One lysine gives this site its character: it stands on a long target helix among greasy neighbors, offering a positive charge to any binder that crosses it. The target is an Activator of Hsp90 ATPase homologue 1/2-like C-terminal domain-containing protein from Planctomycetota, and the sequence shown may be only one domain of it. The binder is a 64-residue miniprotein.

Target sequence: MKEVRGPVGFSTEIWIGAPLPRVWQLATKGAWLDQFFTTATSGNLDAPGRVRLSWGDIQEEVEVLSSAWEKKTVFRWVAYQLKYATRVTFALKAKPGMTLFSISESGWKRDAAGVESSLHHAIGWTHFLAQLKAFAQFGVQLRG

Starting binder: MSKKEIYKLFDFPFNYFLFITETNKDLTPEQKEEIKEDLKEYRKEYREYAGDDDSPFYFYFKKR

In silico complex, binder last:
């Protein structure tokens, strides 16, 4: 019973019935993120730099490391309960009228805190995917 | 991690999103069913994970 069980990373994805350029804008522009995901966003995720994501009094600092227009953006952040960064990747692929939006995150240490954090993040990003789909396809904010 | 903790971490958040989808006033019934179908499949994948006590090392969720 010495090995810490559970995942230390994840990949999750969803097909969205909307064109890739629209999905890219919704997922990377702070003004759009504020319509369905955050309450405030200090910048955009489509270029290197620091961006602050806010949900009321909760804030997360994000550092965008690289971004390839309408294909991929990579950023890192430090969860409140951790003292080190993990890396998140947004990746997009298209077919006619549809976008596959994929999110992966890695960089956790294999210890109890790392496993718990990776599970929380997997669920959180999967819920982001549902919110993004509802907004992109239907113009509806799931959380209200 | 106990099964109770796994349930709280996984099932409860998905059940919450199913509830807010079902009660959303701006979605049509057909749109609700589409979003709920995705959420139920994610929840199914998490339930399969939560039933595996041996050591899943990485999540990989199916495309929808």
């Amino acid at each position: 019973m010495k090995e810490v069980r559970g995942p230390v990373g994840f990949s999750t994805e969803i097909w969205i019935g909307a064109p890739l350029p629209r999905v890219w804008q919704l997922a990377t522009k702070g003004a759009w993120l504020d319509q369905f995901f955050t309450t405030a966003t200090s910048g955009n995720l489509d270029a290197p730099g620091r961006v602050r994501l806010s949900w009321g009094d909760i804030q997360e600092e994000v550092e965008v490391l690289s971004s390839a227009w309408e294909k991929k953006t990579v950023f890192r952040w430090v969860a409140y309960q951790l003292k080190y960064a993990t890396r998140v990747t947004f990746a997009l692929k298209a077919k006619p009228g549809m976008t596959l939006f994929s999110i992966s995150e890695s960089g956790w240490k294999r210890d109890a805190a790392g496993v718990e954090s990776s599970l929380h993040h997997a669920i959180g990003w999967t819920h982001f995917l549902a919110q993004l789909k509802a907004f992109a396809q239907f113009g509806v904010q799931l959380r209200g | 991690m106990s099964k109770k903790e796994i349930y709280k971490l996984f099932d409860f958040p998905f059940n919450y999103f199913l509830f807010i989808t079902e009660t959303n006033k701006d979605l049509t019934p057909e749109q609700k069913e589409e979003i709920k179908e995705d959420l139920k499949e994610y929840r199914k994948e998490y339930r399969e994970y939560a039933g595996d006590d041996d050591s899943p090392f990485y999540f990989y969720f199916k495309k929808r």

The lysine is the target's K133. In the starting model, the binder's E34 and D38, both on its second helix, form salt bridges with it. The first helix lies along the target's L119, I123 and H127, and the binder's final strand pairs with the target strand around S11. Structures and effects alike are computed here, not measured at the bench. Each variant is compared with the working design, which changes only when a variant is predicted to do better.

## P56->H and R64->Y

Both mutations fall in loops near the binder's C-terminal end. P56 lightly touches the target's G6 and P7, and R64 grazes the target's W15. In which direction does the pair shift predicted affinity for the target?

Downward, and by a large margin. The variant gives no reliable pose, so there are no new contacts to read and the cause stays open. The working design remains the starting binder.

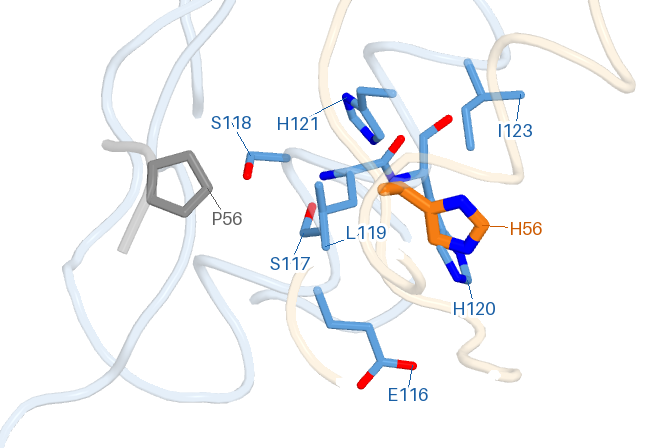
P56->H, with the variant laid onto the earlier design's pose, near the target's E116, L119, H120 and I123; the old side chain is gray, the new one orange and the target's residues blue. Here and below, any dashes link polar atoms that lie close in one sampled model; the discussion ignores those that don't recur across predictions.

## E34->D and S55->P

E34, on the second helix, forms a salt bridge with the target's K133 and a hydrogen bond with the target's Q137. S55, in a loop, has no steady target contact. Would this variant bind the target less well than the working design?

Yes, much less well, according to the prediction. The interface is not modelled confidently, so its contacts can't be compared. Aspartate keeps the negative charge but is shorter, which may weaken its reach to K133; the proline could equally be at fault. The working design stays as it is.

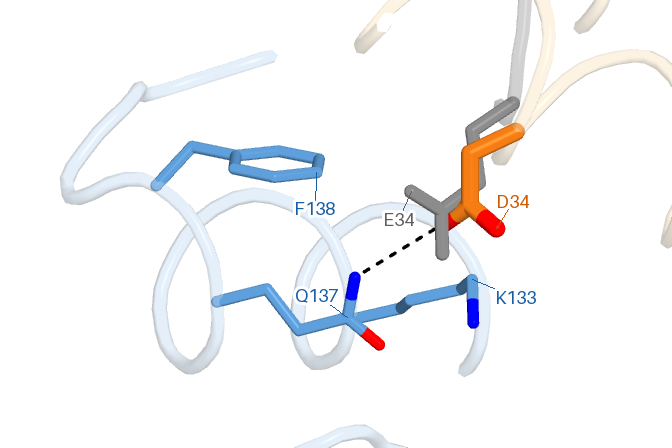
E34->D beside the target's K133, Q137 and F138.

## S55->N and K63->R

S55 still has no steady partner on the target. K63, in the C-terminal loop, only skims the target's E13 and W15. Is the effect of the two mutations on predicted affinity positive, negative or null?

Positive. R63 now lies firmly against E13 and W15, while N55 has no steady contact and D38 gives up its packing against K133. Arginine keeps the positive charge facing E13 and has a broad, flat end that probably suits tryptophan. Both mutations are carried forward into the working design.

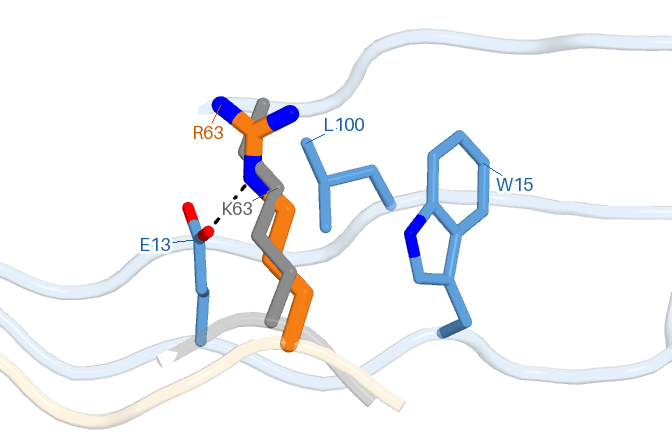
K63->R beside the target's E13, W15 and L100.

## F17->E and F59->L

F17, on the first helix, rests against the target's H127 and L142. F59, on the binder's strand, covers the target's P7, F10, L119 and A122, while its backbone hydrogen-bonds with that of the target's S11. Predict the direction in which the pair shifts affinity.

Downward; the predicted loss is large. No dependable pose emerges, so the new contacts are unknown. One plausible reason is that both mutations remove an aromatic ring, and one puts a charge in its place. Neither is kept.

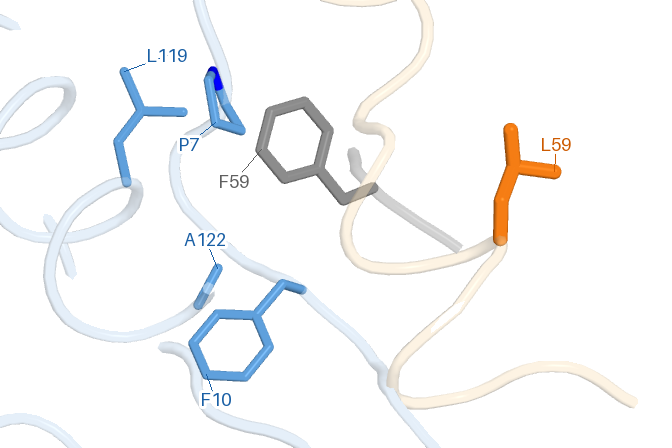
F59->L, with the variant laid onto the earlier design's pose, beside the target's P7, F10, L119 and A122.

## L9->Y and P13->G

Both residues sit on the first helix. L9 touches the target's L119, and P13 touches the target's I123. Would the double variant bind less well than the working design?

No, it is predicted to bind better. Y9 reaches the target's E116, L119, H120 and I123, whereas G13 keeps only a faint touch on I123. Elsewhere, I20 and N24 gain contact with the target's L142, while F14 and Y46 lose contact with I123. Tyrosine's larger ring, with its polar hydroxyl, probably suits this mix of greasy and polar neighbors, though the glycine's share is unknown. Both mutations join the working design.

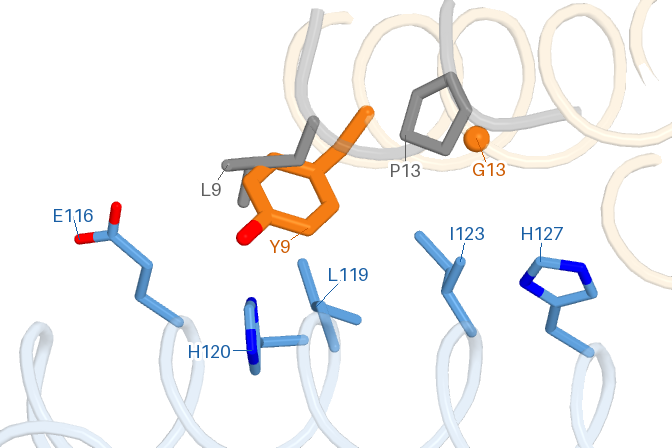
L9->Y and P13->G beside the target's E116, L119, H120, I123 and H127.

## I20->L and F57->A

I20, on the first helix, meets the target's L142 and G144. F57, in the loop before the strand, covers the target's V8, R110 and V115, and its backbone bonds with that of G9. Is the effect on predicted affinity positive, negative or null?

Positive, even though contacts disappear at both positions. L20 keeps only G144. A57 keeps R110, and its backbone now pairs with V8 instead. The gains lie elsewhere: M1's backbone bonds with that of the target's R5, I6 also meets R5, and Y49 regains the target's P7. Perhaps the smaller side chain at 57 relieves crowding, but the contacts don't prove it. Both mutations are carried forward.

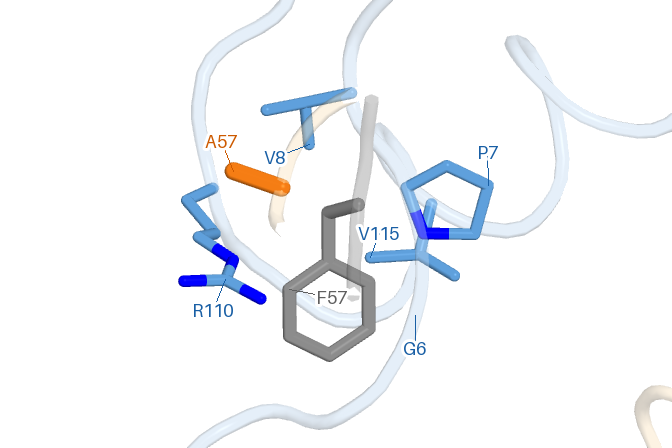
F57->A beside the target's G6, P7, V8, R110 and V115.

## F14->L and R63->E

F14, on the first helix, lies against the target's I123 and T126. R63 lies against the target's E13 and W15, and its backbone hydrogen-bonds to E13. In which direction does this pair shift predicted affinity?

Downward, by a wide margin. L14 has only weak contact with T126 and H127. E63 loses W15 and now sets a negative charge close to E13, also negative; that repulsion is a likely contributor, though the variant can't separate it from the loss at 14. The working design is unchanged.

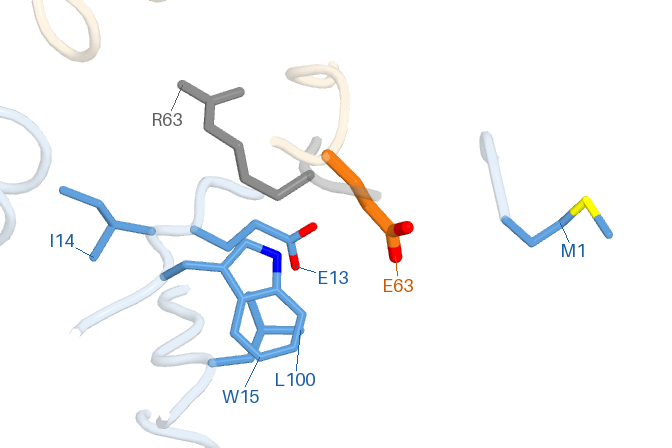
R63->E beside the target's E13, I14, W15 and L100.

## F17->L and Y49->A

F17 rests against the target's H127. Y49, on the second helix, rests against the target's P7. Would this variant bind less well than the working design?

Yes, far less well, the model predicts. L17 still meets H127, but A49 meets nothing steadily, and R63 loses its hold on the target's W15. Both mutations remove an aromatic ring, which may matter at either position or both. They are dropped.

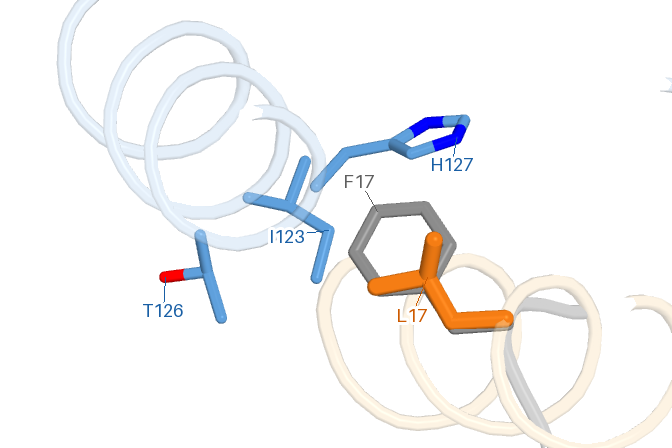
F17->L beside the target's I123, T126 and H127.

## Y42->H and F61->I

Y42, on the second helix, hydrogen-bonds through its side chain to the backbone of the target's E13 and also touches T126. F61, on the strand, covers the target's T12 and T126, with its backbone bonded to that of S11. Is the predicted effect on affinity positive, negative or null?

Negative, and strongly so. Yet H42 keeps both of the old contacts, and I61 loses only T126 while adding a backbone bond with E13. Y46 even gains hydrogen bonds. These contacts don't account for so large a drop. The working design stands.

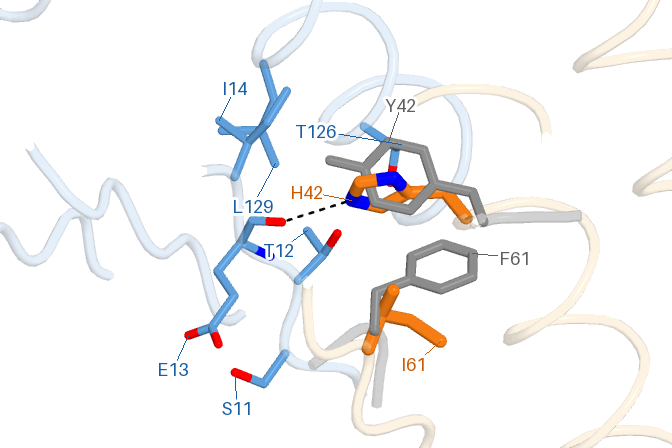
Y42->H and F61->I beside the target's S11, T12, E13, I14, T126 and L129.

## K3->E and T21->A

Both residues are on the first helix. K3 lies against the target's R5, and T21 has slight contact with the target's L142. Predict the direction in which the pair shifts affinity.

Downward, with a large predicted loss. E3 hardly meets R5, and A21 meets nothing steadily. Y9 also loses the target's E116, and N55 loses its backbone bond to R110. Opposite charges at 3 and R5 might look attractive on paper, so charge alone doesn't explain this result. Neither mutation is kept.

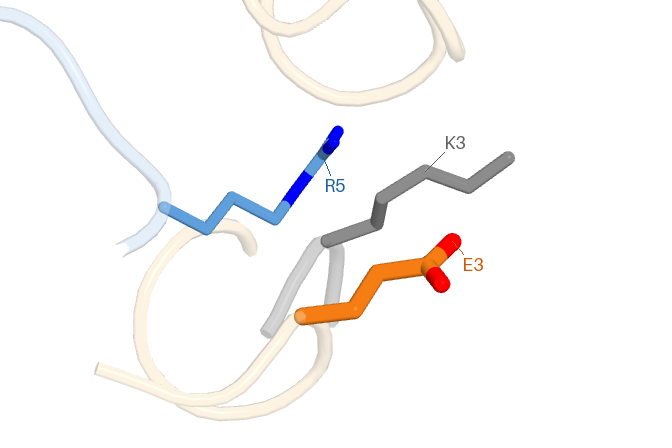
K3->E beside the target's R5.

## F17->V and F59->L

F17 touches the target's H127. F59 covers the target's P7 and F10, and its backbone bonds with those of G9 and S11. Would this variant bind less well than the working design?

Yes, much less well by prediction. V17 still reaches H127, and L59 keeps both backbone bonds, but it trades P7 and F10 for L119. M1 and I6 lose the target's R5. The missing aromatic rings are again a reasonable suspect, with no way to apportion blame. The working design holds.

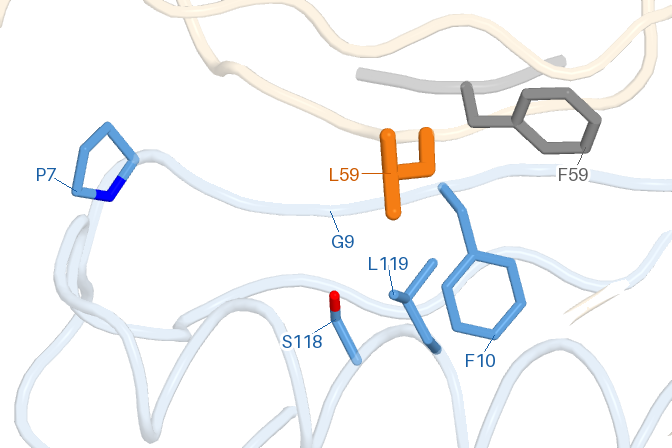
F59->L beside the target's P7, G9, F10, S118 and L119.

## Q31->K and E34->K

These residues lie one turn apart on the second helix. Q31 rests against the target's F138; E34 has its salt bridge with K133 and its hydrogen bond to Q137. Is the effect on predicted affinity positive, negative or null?

Negative, by a large margin. The model offers no trustworthy pose, so any new contacts are unknown. A lysine at 34 would swap attraction to K133 for repulsion, a likely part of the trouble, though K31 adds another positive charge. Both are set aside.

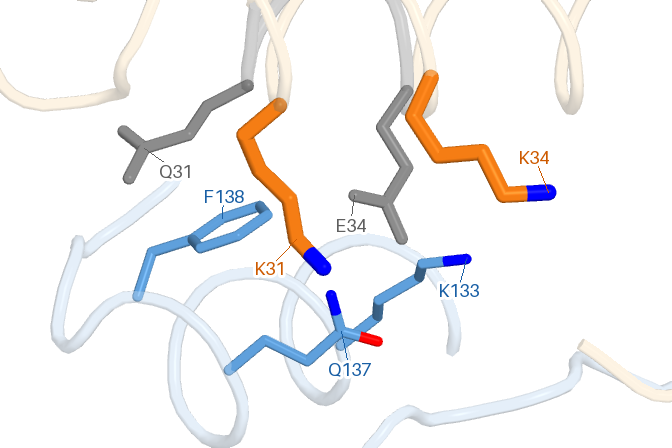
E34->K and Q31->K, with the variant laid onto the earlier design's pose, beside the target's K133, Q137 and F138.

## N55->S and A57->F

In the working design, N55 contacts and hydrogen-bonds the target's R5, and its backbone bonds to R110. A57 touches R110, and its backbone pairs with that of V8. In which direction does the pair shift predicted affinity?

Downward, and far. S55 has no steady contact. F57 covers V8 and R110, its backbone now pairing with G9, but M1 and I6 lose R5. Serine is shorter than asparagine and may not reach R5; the bulk restored at 57 may also hurt. The working design stays.

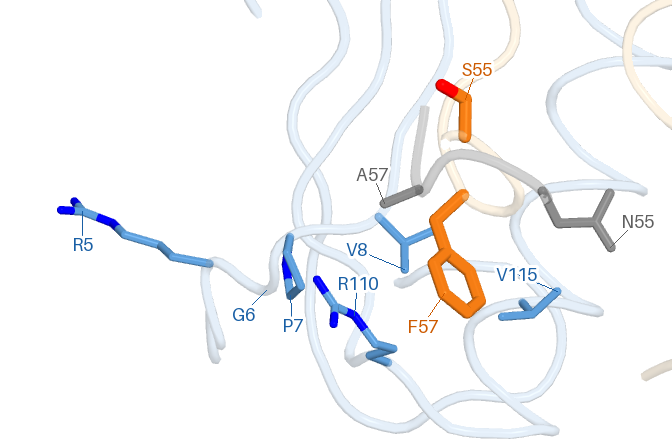
A57->F and N55->S beside the target's R5, G6, P7, V8, R110 and V115.

## F10->Y and F59->M

The binder's F10, on the first helix, lies against the target's L119 and I123. F59 covers the target's P7 and F10 and forms backbone bonds with G9 and S11. Would the variant bind less well than the working design?

Yes, considerably less well, it is predicted. Y10 loses its steady contacts, while M59 keeps all of its own and adds L119. The hydroxyl on Y10 probably sits poorly against such greasy neighbors, but a cost from M59 can't be excluded. Neither is adopted.

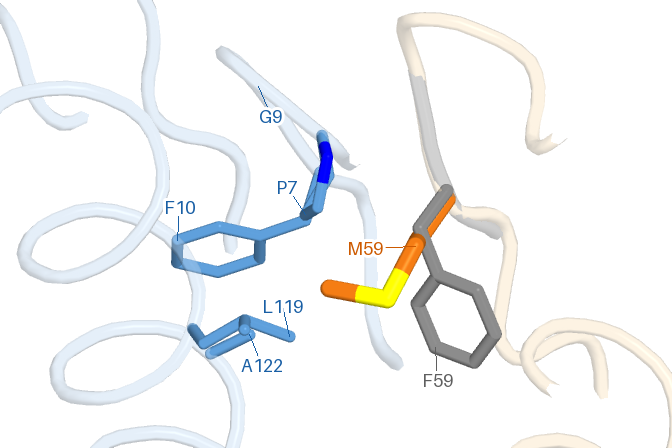
F59->M beside the target's P7, G9, F10, L119 and A122.

## Y42->R and Y58->L

Y42 hydrogen-bonds to the backbone of the target's E13 and touches T126. Y58, in the loop before the strand, touches the target's V8 and G9. Is the effect on predicted affinity positive, negative or null?

Negative, and large. R42 keeps T126 but loses the bond to E13. L58 loses V8, though its backbone now bonds with that of G9. M1 and I6 also lose R5. Arginine lacks tyrosine's ring and hydroxyl, which may be what position 42 misses. The working design is kept.

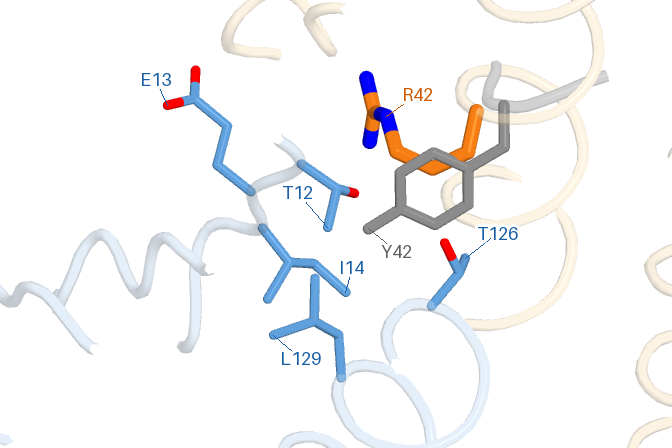
Y42->R beside the target's T12, E13, I14, T126 and L129.

## M1->V and N55->L

M1 touches the target's E116 and L119, and its backbone bonds with that of R5. N55 contacts and hydrogen-bonds R5, with a backbone bond to R110. Predict the direction in which the pair shifts affinity.

Downward, with another large predicted loss. V1 keeps only E116. L55 keeps the backbone bond to R110 but loses R5, as expected of a side chain that can't hydrogen-bond. Y58 gains bonds to the target's F10 backbone and S11, without rescuing the variant. Nothing is carried forward.

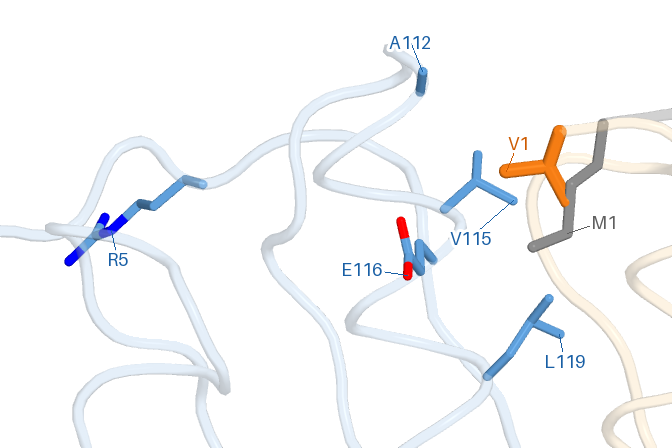
M1->V beside the target's R5, A112, V115, E116 and L119.

## A57->V and K62->L

A57 touches the target's R110 and pairs its backbone with that of V8. K62, also in a loop, makes slight contact with the target's E13. Would this variant bind less well than the working design?

Yes, far less well in the prediction. V57 loses R110 and shifts its backbone bond to G9; L62 has no steady contact. Valine's extra bulk may not suit this spot, and L62 gives up a positive charge near E13. The working design is unchanged.

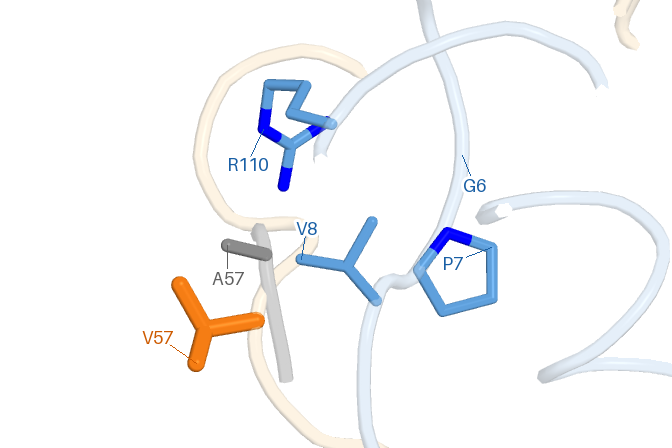
A57->V beside the target's G6, P7, V8 and R110.

## M1->Q and F10->W

M1 touches the target's E116 and L119 and bonds with R5 through its backbone. The binder's F10 lies against L119 and I123. Is the effect on predicted affinity positive, negative or null?

Negative, by a wide margin. W10 keeps both contacts and adds a hydrogen bond to L119's backbone, so its own contacts don't explain the loss. Q1, however, meets nothing steadily, and Y9 loses E116 and L119. A polar side chain at position 1 may suit L119 poorly. Neither mutation is kept.

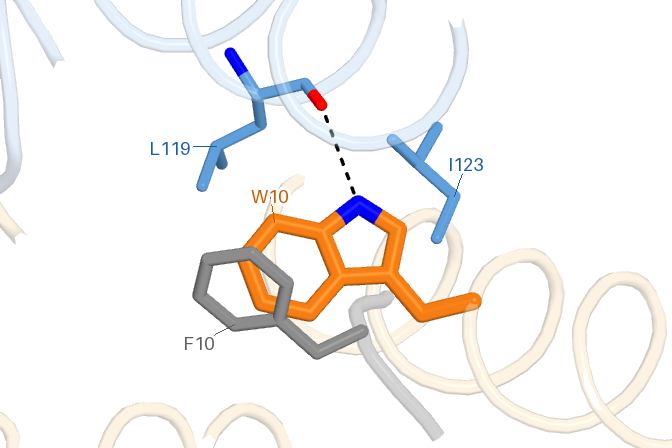
F10->W beside the target's L119 and I123.

## The design that remains

The best design is the one carrying S55->N, K63->R, L9->Y, P13->G, I20->L and F57->A. It is predicted to bind far better than the starting binder, with a confidently modelled interface.

Final binder: MSKKEIYKYFDFGFNYFLFLTETNKDLTPEQKEEIKEDLKEYRKEYREYAGDDDNPAYFYFKRR

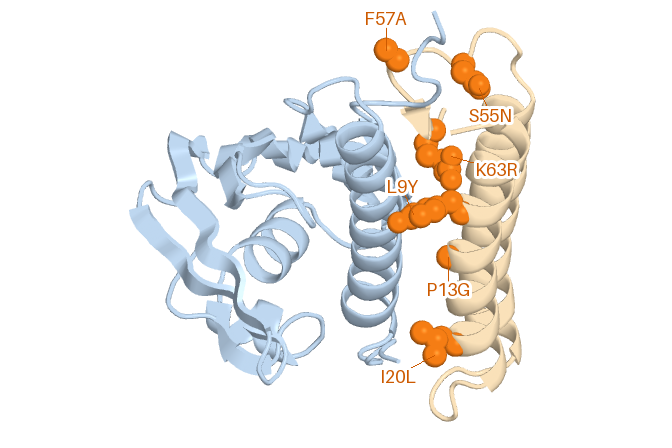
The whole final complex, with the target pale blue, the binder pale orange and the side chains that differ from the start shown as orange spheres.

## What this target wants from a binder

Every variant here changes two residues at once, so these lessons are what the predictions favor, not proof about single positions.

Across the target's K133, they favor a glutamate at binder position 34. Both the shorter acid and the lysine come with large losses. Facing the target's E13 and W15, they favor arginine at 63; a negative charge there is best avoided.

Along the target's L119, I123 and H127, they favor a tyrosine at 9 and phenylalanines at 10, 14 and 17. At 17, glutamate, leucine and valine all appear in much weaker variants. At 10, even tyrosine and tryptophan do, so an aromatic ring alone may not be enough. Methionine at 1 also looks worth keeping.

By the target strand near S11, phenylalanine at 59 is favored over leucine or methionine, even when the backbone bonds survive. Tyrosine at 42 is favored over histidine or arginine, though lost contacts explain only the arginine case, and then only in part.

Around the target's R5 and R110, the predictions favor asparagine at 55 and a small alanine at 57. Serine, leucine and proline at 55 all accompany large losses, as do valine and phenylalanine at 57.

The broader lesson is to match charge with opposite charge, keep aromatic rings against the greasy helix, and avoid bulk in the tight loop. A contact gained in one place doesn't guarantee a better predicted binder.